A binder for this site on a bacterial pseudouridine synthase faces a mixed chemical problem. The helical surface sets nonpolar side chains, which favor being covered, close beside charged ones, which are costly to take out of water unless they find a polar partner. The binder here is a nanobody, with residues numbered sequentially along each chain rather than by an antibody scheme. All structures and binding effects described here are computed predictions, not laboratory observations.

Target sequence: MPHIRFRAVRPQDVAVLSEILTPKLAELTEAPVDYFTYEYIQTEFYKNGQIASGDPFIEVHWFDRGQECQDKVAKEITSRVKELIGDKDIVVYFFDLKKSAYYENGNHFG

Starting nanobody sequence: EVQLVESGGGVVQPGGSLRLSCAASGSIDNVISRAWYRQAPGKQRELVALINDNGFKFSADSVKGRFTISRVNAKDTVYLQMNSLRPEDTALYYCYMKQARGDRFVPYWGQGTLVTVSS

The two are predicted to dock like this:
């Protein structure tokens, strides 16, 4: 159930990341490999009234697993993205999902 | 209709080396990544190594430093150099290619080549 969303990353690169990230992320989070979803989000950036380039912004929506796990996941994602697309400023931000607000097929996890 | 054909599998002693190769039976446009997967009896298929369209290379932790993926652009052939082989590397090894076609990604799988590492 970790949902990983990518802004300012090519769809082709998201496809590769979904293959190379999952084994290590599943190990770090102690979650089944089939829990991980990877989304491409097309984003236009603006600066001074003009369309501008943006740096990769990666969101991890998950149930919190503590700071140590979060640090390891952030480092793994950052490392693989940099290796794949080059030296850019990579932002990884975590959204701690409230279990009682997360519904799957009409049932929450709280 | 394009088929991936692996070769180079066989029986080898621990510490030995093998080189797997994979060729497509025809042309596949817009291949964004090429990879080797393996599946040991009773286990799930796992990614071993990957190379993308820009030359980025990845190897799984279990084989890092021992296995290296490469390709020859002119032949569109993919190789897996396997060094320092261990009994746990025994598996059926599959060639894999991912094609970008419009807004979809299309997988191509080979039939697999068997690697057996035994003393």
């Amino acid at each position: 159930m970790p949902h990983i969303r990518f802004r300012a990353v090519r769809p082709q690169d998201v496809a590769v990341l979904s293959e190379i990230l999952t084994p290590k992320l599943a190990e770090l989070t102690e979650a089944p490999v089939d829990y991980f979803t990877y989304e491409y989000i097309q984003t236009e950036f603006y600066k001074n009234g003009q369309i501008a380039s943006g740096d990769p912004f990666i969101e991890v929506h998950w149930f919190d697993r503590g700071q140590e796990c979060q640090d390891k996941v952030a480092k793994e994602i950052t490392s693989r993205v940099k290796e794949l697309i080059g030296d850019k400023d990579i932002v990884v931000y975590f959204f701690d999902l409230k279990k009682s607000a997360y519904y799957e097929n009409g049932n929450h996890f709280g | 209709e394009v088929q991936l054909v692996e070769s180079g599998g066989g029986v080898v002693q621990p510490g030995g080396s093998l080189r797997l190769s994979c060729a497509a039976s025809g042309s596949i446009d817009n291949v964004i990544s090429r990879a080797w997967y393996r599946q040991a009896p009773g286990k799930q298929r796992e990614l071993v190594a990957l190379i993308n369209d820009n030359g980025f290379k990845f190897s799984a932790d279990s084989v890092k430093g021992r296995f290296t993926i490469s390709r020859v652009n002119a032949k569109d052939t993919v190789y897996l150099q396997m060094n320092s082989l261990r009994p746990e590397d025994t598996a059926l090894y599959y060639c894999y290619m991912k094609q970008a076609r419009g807004d979809r990604f299309v997988p191509y799988w080979g039939q697999g080549t068997l690697v057996t590492v035994s003393s």

In the starting model, the nanobody's CDR2 lies over the nonpolar residues: L50 meets target V16, F56 meets target I20, E83 and L84, and F58 meets target I20 and R80. In CDR3, Y96 hydrogen-bonds to target E19, K98 forms a salt bridge with it, and F105 covers target P11, Q12 and A15. I32 in CDR1 also rests against target Q12. From the framework, L47 contacts target E19 and I20, D61 pairs with target K24 while lying near the like-charged E27, and K64 sits near the like-charged target R80. Every replacement is made in the nanobody, on the best design so far, and is judged against that design.

The first step makes L50T and F58R in CDR2, and predicted binding is much weaker. The variant has no reliable placement on the target, so its contacts cannot be read. Threonine offers target V16 less nonpolar surface than leucine, and arginine brings a positive charge where phenylalanine lay against target I20 and R80. Either could be responsible, and the starting design is kept.

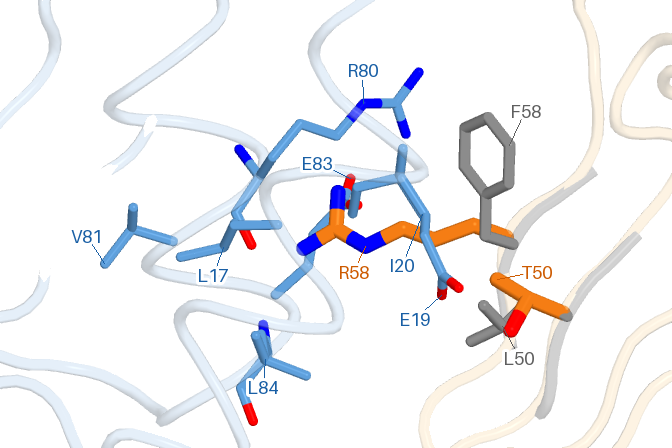
F58R and L50T laid onto the earlier pose near target E19, I20 and R80, with old side chains gray, new ones orange and target residues blue. In every panel, a dashed line is a polar contact in that particular model; only those that persist from model to model count as bonds in the text.

With L50R and F56D, predicted affinity is again far lower. No dependable binding arrangement emerges. Both replacements put charges where nonpolar side chains covered target V16, I20 and L84, and the aspartate would also face target E83. Burial of charge and repulsion are plausible reasons, and neither replacement is kept.

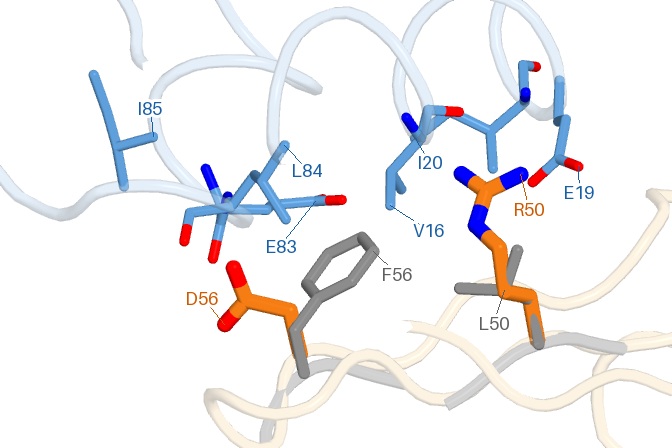
F56D and L50R laid onto the earlier pose, with target V16, I20, E83 and L84.

The next step combines N52T and F58W in CDR2, and predicted binding is stronger. N52 only grazed target D13, V16 and L84, whereas threonine, with its methyl group, settles against V16. Tryptophan keeps the contact with target I20 but gives up the one with R80. Elsewhere, nanobody K64 is no longer close to target R80, and framework Y37 takes over from Y96 in hydrogen-bonding to target E19. Better nonpolar coverage and less repulsion may both contribute. The two replacements are carried forward together.

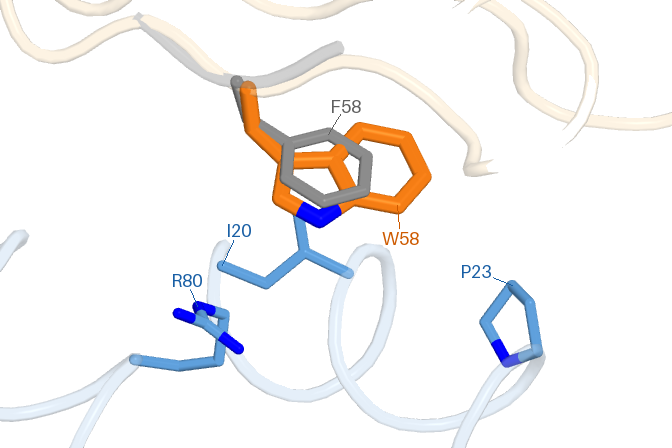
F58W with target I20, P23 and R80.

F56Y in CDR2, together with A100W in CDR3, gives higher predicted affinity. Tyrosine preserves the ring's contacts with target I20, E83 and L84, and its hydroxyl adds a hydrogen bond to E83. A100 had no lasting contact, but the much larger tryptophan reaches target Q12. Each adds an interaction, so the credit cannot be divided, and both join the best design so far.

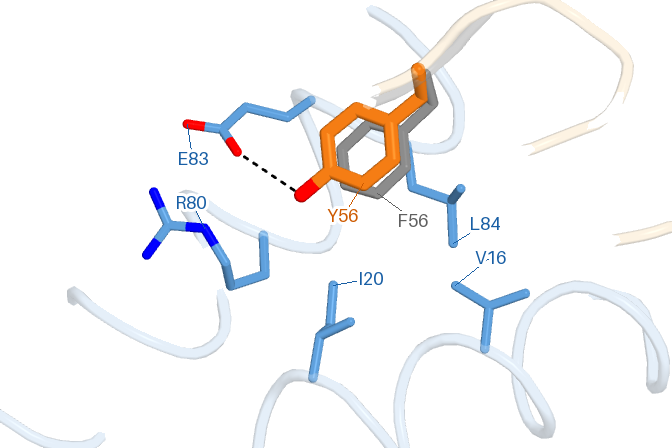
F56Y with target I20, E83 and L84.

When D53S and W58F are made in CDR2, predicted binding is weaker. Position 53 stays clear of the target with either side chain. Phenylalanine at 58 still meets target I20, but nanobody K64 returns to the vicinity of target R80. This suggests that the larger ring favors an arrangement that keeps those positive charges apart, although an indirect effect of D53S is possible. D53 and W58 stay.

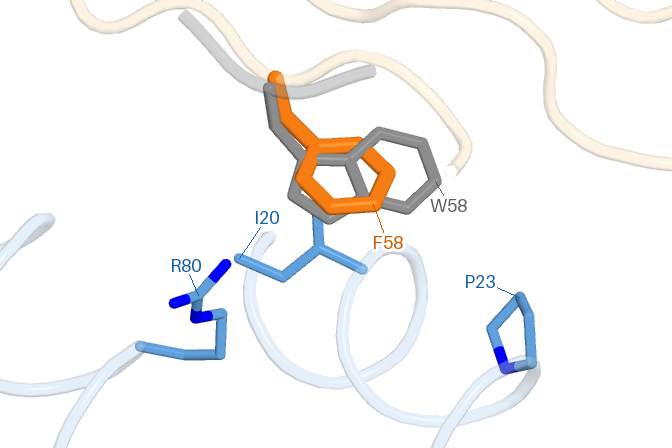
W58F with target I20, P23 and R80.

Y96F, made alone in CDR3, lowers predicted affinity. Both rings merely brush target E19, so the direct contact explains little. However, the hydrogen bond from nanobody Y37 to E19 disappears, as does the contact between nanobody K98 and target A15. In this setting the hydroxyl may help to position its neighbors, and the replacement is not adopted.

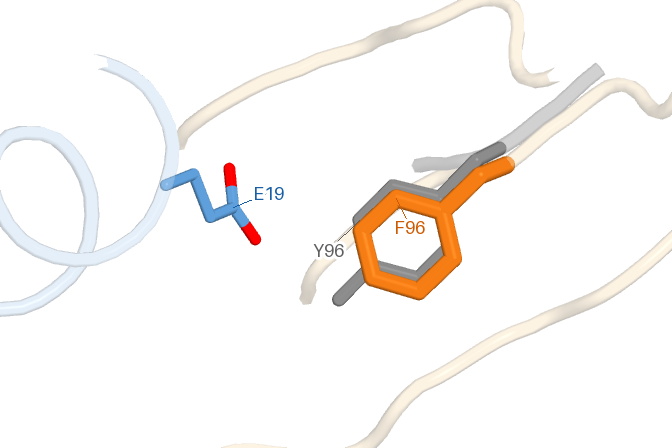
Y96F beside target E19.

After F105V in CDR3, predicted binding is stronger. Phenylalanine lay against target Q12 and A15, while valine keeps only A15. At the same time, nanobody W100 extends its contact to target P11. The smaller side chain apparently makes room for the tryptophan, showing how one residue can give up surface to the benefit of another. V105 is carried forward.

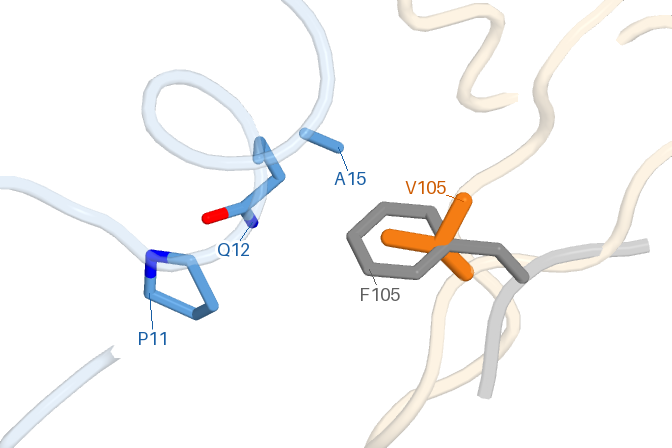
F105V with target P11, Q12 and A15.

The following step pairs I32V in CDR1 with Y56V in CDR2, and predicted affinity is much lower. Valine at 32 still meets target Q12. Valine at 56 remains against target E83 and L84, but it falls short of I20 and has no hydroxyl to offer E83. The visible losses are at 56, though shortening I32 may also cost something. Both replacements are dropped.

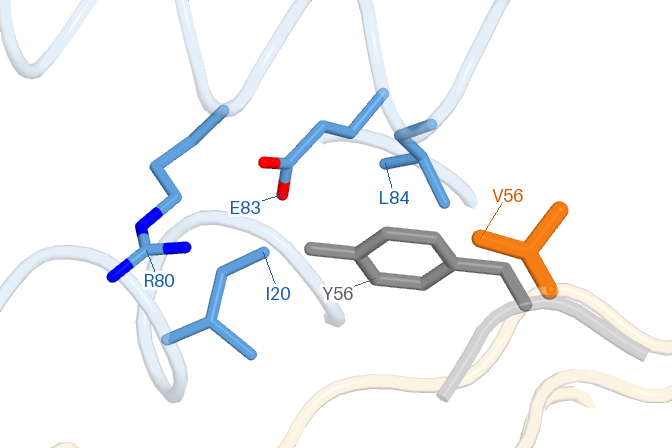
Y56V with target I20, R80, E83 and L84.

W58Y with W100L leaves predicted binding far weaker. Tyrosine at 58 contacts target I20 and R80, and nanobody K64 again comes near R80, as it does with phenylalanine at this position. Leucine at 100 loses the tryptophan's hold on target P11 and Q12. Added repulsion and lost coverage could each matter, and both tryptophans are retained.

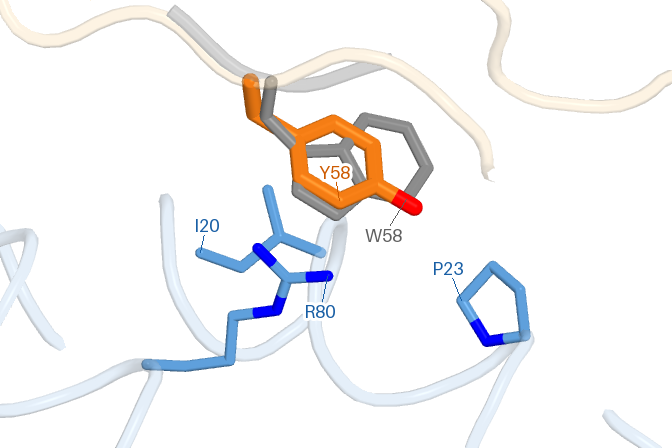
W58Y with target I20, P23 and R80.

For I32L and T52S, predicted affinity is far lower. The model cannot place this variant with any certainty. Leucine moves the branch point of the side chain that met target Q12, and serine lacks the methyl group that threonine could offer target V16. Such conservative changes may spoil a close fit or alter loop shape, but their effects cannot be separated. The design is left unchanged.

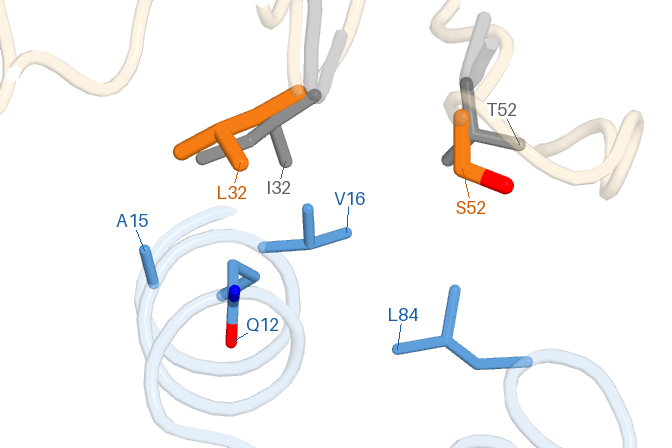
I32L and T52S with target Q12, A15, V16 and L84.

L50A and Y96F together make predicted binding much weaker. The variant's position on the target is uncertain. Alanine removes most of the side chain that covered target V16 and probably leaves a gap. Y96F alone caused a smaller loss on an earlier design, which points toward L50A without isolating it. Neither is kept.

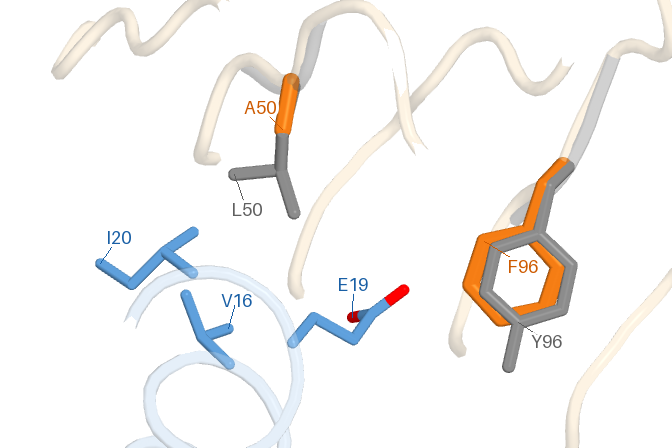
L50A and Y96F laid onto the earlier pose, with target V16, E19 and I20.

Next come I32T and L50I, for which predicted affinity is much lower. Threonine still contacts target Q12 and isoleucine still contacts target V16, so the contacts do not explain the loss. Greater polarity at 32 or branching nearer the backbone at 50 may make the fit poorer. I32 and L50 remain.

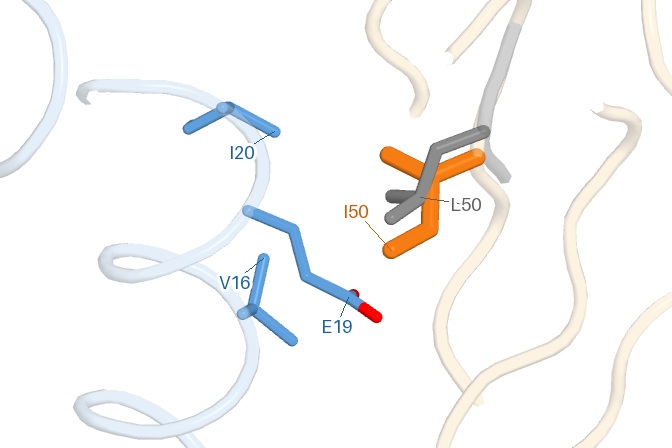
L50I with target V16, E19 and I20.

W100F is made on its own, and predicted binding is far weaker. Phenylalanine keeps target Q12 but loses P11, and nanobody K98 comes away from target A15. An aromatic ring alone seems insufficient here, with the broader double ring of tryptophan needed to span both target residues. The replacement is discarded.

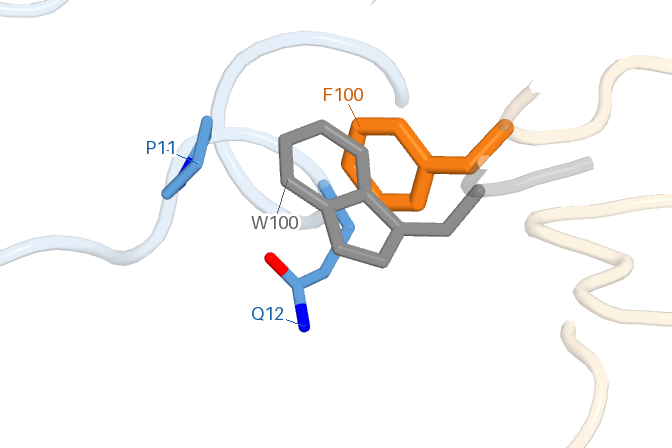
W100F with target P11 and Q12.

Combining L50Q with W100F also gives much lower predicted affinity. W100F is enough for a large loss by itself, but that variant still had a defined placement and this one does not. The difference suggests that a polar amide is a poor substitute for leucine against target V16. Neither replacement goes forward.

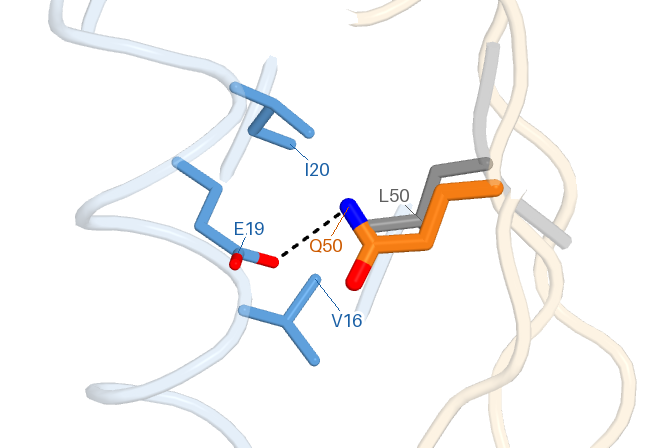
L50Q with target V16, E19 and I20.

With W100L as the only replacement, predicted binding is much weaker. Leucine loses target P11 and only skims Q12, so nonpolar character evidently cannot make up for reach and flat surface. This could also account for the large loss with the W58Y and W100L pair, leaving the effect of W58Y unresolved. W100 stays.

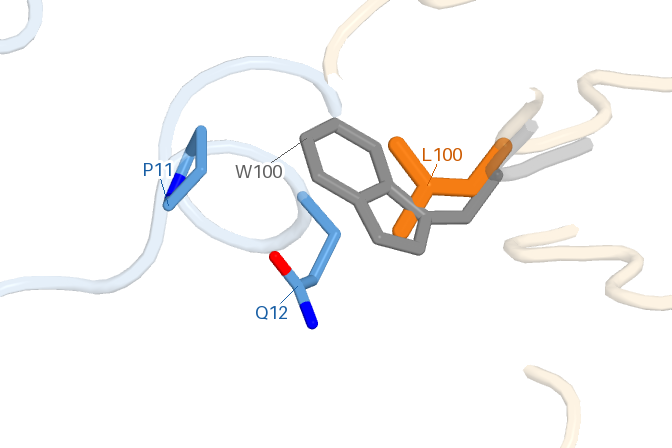
W100L with target P11 and Q12.

S33G in CDR1 and V105P in CDR3 lower predicted affinity. Glycine gives up the serine's faint contact with target V16 and E19, and proline loses the valine's contact with target A15. Both can also change a loop's backbone, glycine by loosening it and proline by restricting it. The best design so far keeps S33 and V105.

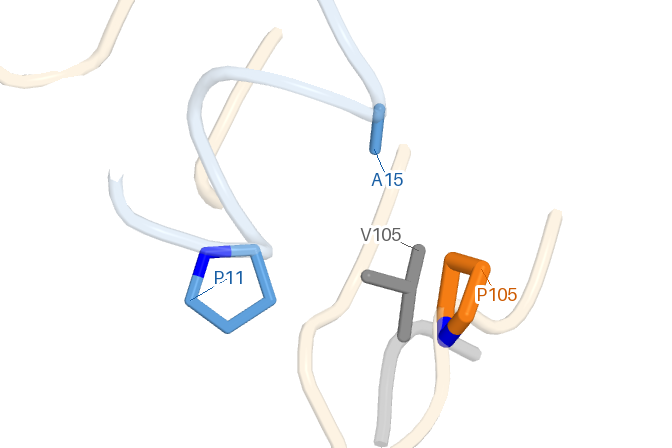
V105P with target P11 and A15.

The next step makes Y96F and K98L in CDR3, and predicted binding is stronger. Leucine keeps the lysine's contact with target A15 but gives up both its contact and its salt bridge with target E19. Phenylalanine at 96 now lies against E19, which tyrosine only brushed. The salt bridge may not have repaid the cost of partly burying a lysine, and E19 still has nanobody Y37 as a polar partner. Since Y96F was unfavorable alone on an earlier design, the gain probably depends on K98L, by itself or through the pairing. Both are carried forward.

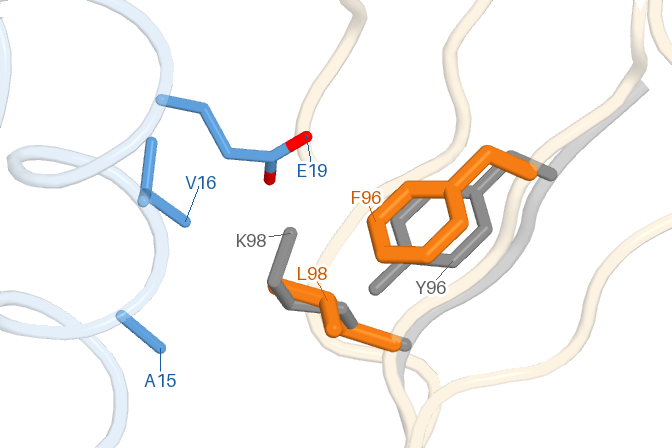
K98L and Y96F with target A15, V16 and E19.

I32V with P107H in CDR3 makes predicted affinity far lower. Valine still meets target Q12, and neither residue at 107 has a lasting target contact. Yet nanobody W58 loses target P23, F96 loses target E19, and V105 loses target A15. Such scattered losses suggest a shift in the loop or the whole binder, perhaps because the proline supported CDR3. I32V may share the blame, and both are dropped.

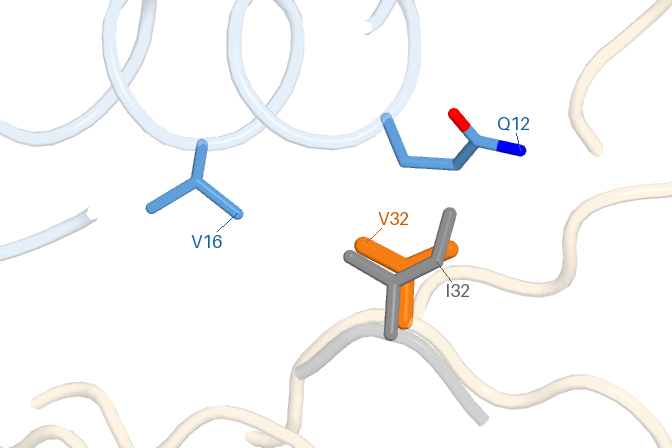
I32V with target Q12 and V16.

With D29F in CDR1 and D103G in CDR3, predicted binding is about the same. Neither position holds a contact with the target before or after, which fits the lack of effect from removing these charges. The replacements are not adopted.

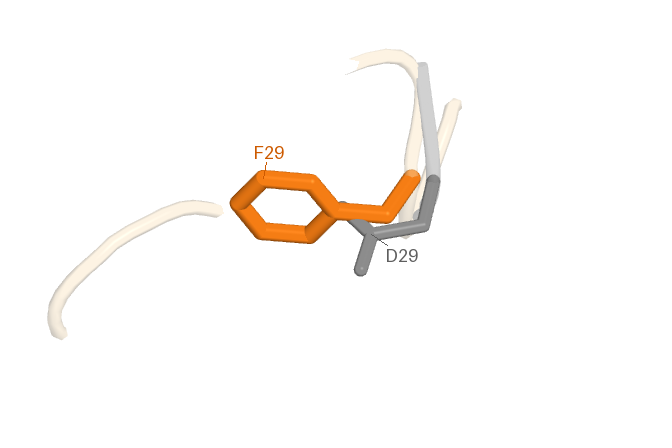
D29F, with no target residue near enough to be drawn.

The best design overall carries N52T, F56Y, F58W, Y96F, K98L, A100W and F105V. Its predicted binding is much stronger than that of the starting nanobody, and its interface is modelled with confidence.

Final nanobody sequence: EVQLVESGGGVVQPGGSLRLSCAASGSIDNVISRAWYRQAPGKQRELVALITDNGYKWSADSVKGRFTISRVNAKDTVYLQMNSLRPEDTALYYCFMLQWRGDRVVPYWGQGTLVTVSS

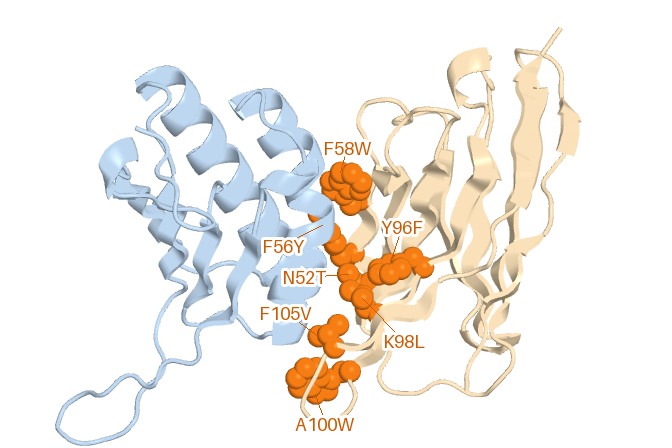
The final complex, with the target pale blue, the nanobody pale orange and the side chains that differ from the start as orange spheres.

For this target, the predictions favor close nonpolar coverage with a few well-placed polar partners. Target V16 is best served by leucine at nanobody position 50 and threonine at 52, and target I20 by framework L47 and aromatic rings at 56 and 58. Tyrosine at 56 also covers target L84 and hydrogen-bonds to E83, while tryptophan at 58 reaches target P23. At target P11 and Q12, the clearest preference is for tryptophan at 100, with isoleucine at 32 also against Q12. Valine at 105 and leucine at 98 cover target A15. Target E19 is met by phenylalanine at 96, favored in company with L98, and by a hydrogen bond from Y37. Framework Q44 and D61 supply further polar links to target D34 and K24, although these positions were not varied.

The predictions argue against a smaller side chain at 100 and against returning to phenylalanine at 105. They also discourage charges at 50, 56 or 58, arrangements that bring nanobody K64 near target R80, changes to I32 or L50 even when conservative, and adding or removing proline at 105 or 107, though this evidence comes from paired replacements. Throughout, the models favor side chains that fit both the target and their own neighbors, even at the price of a salt bridge.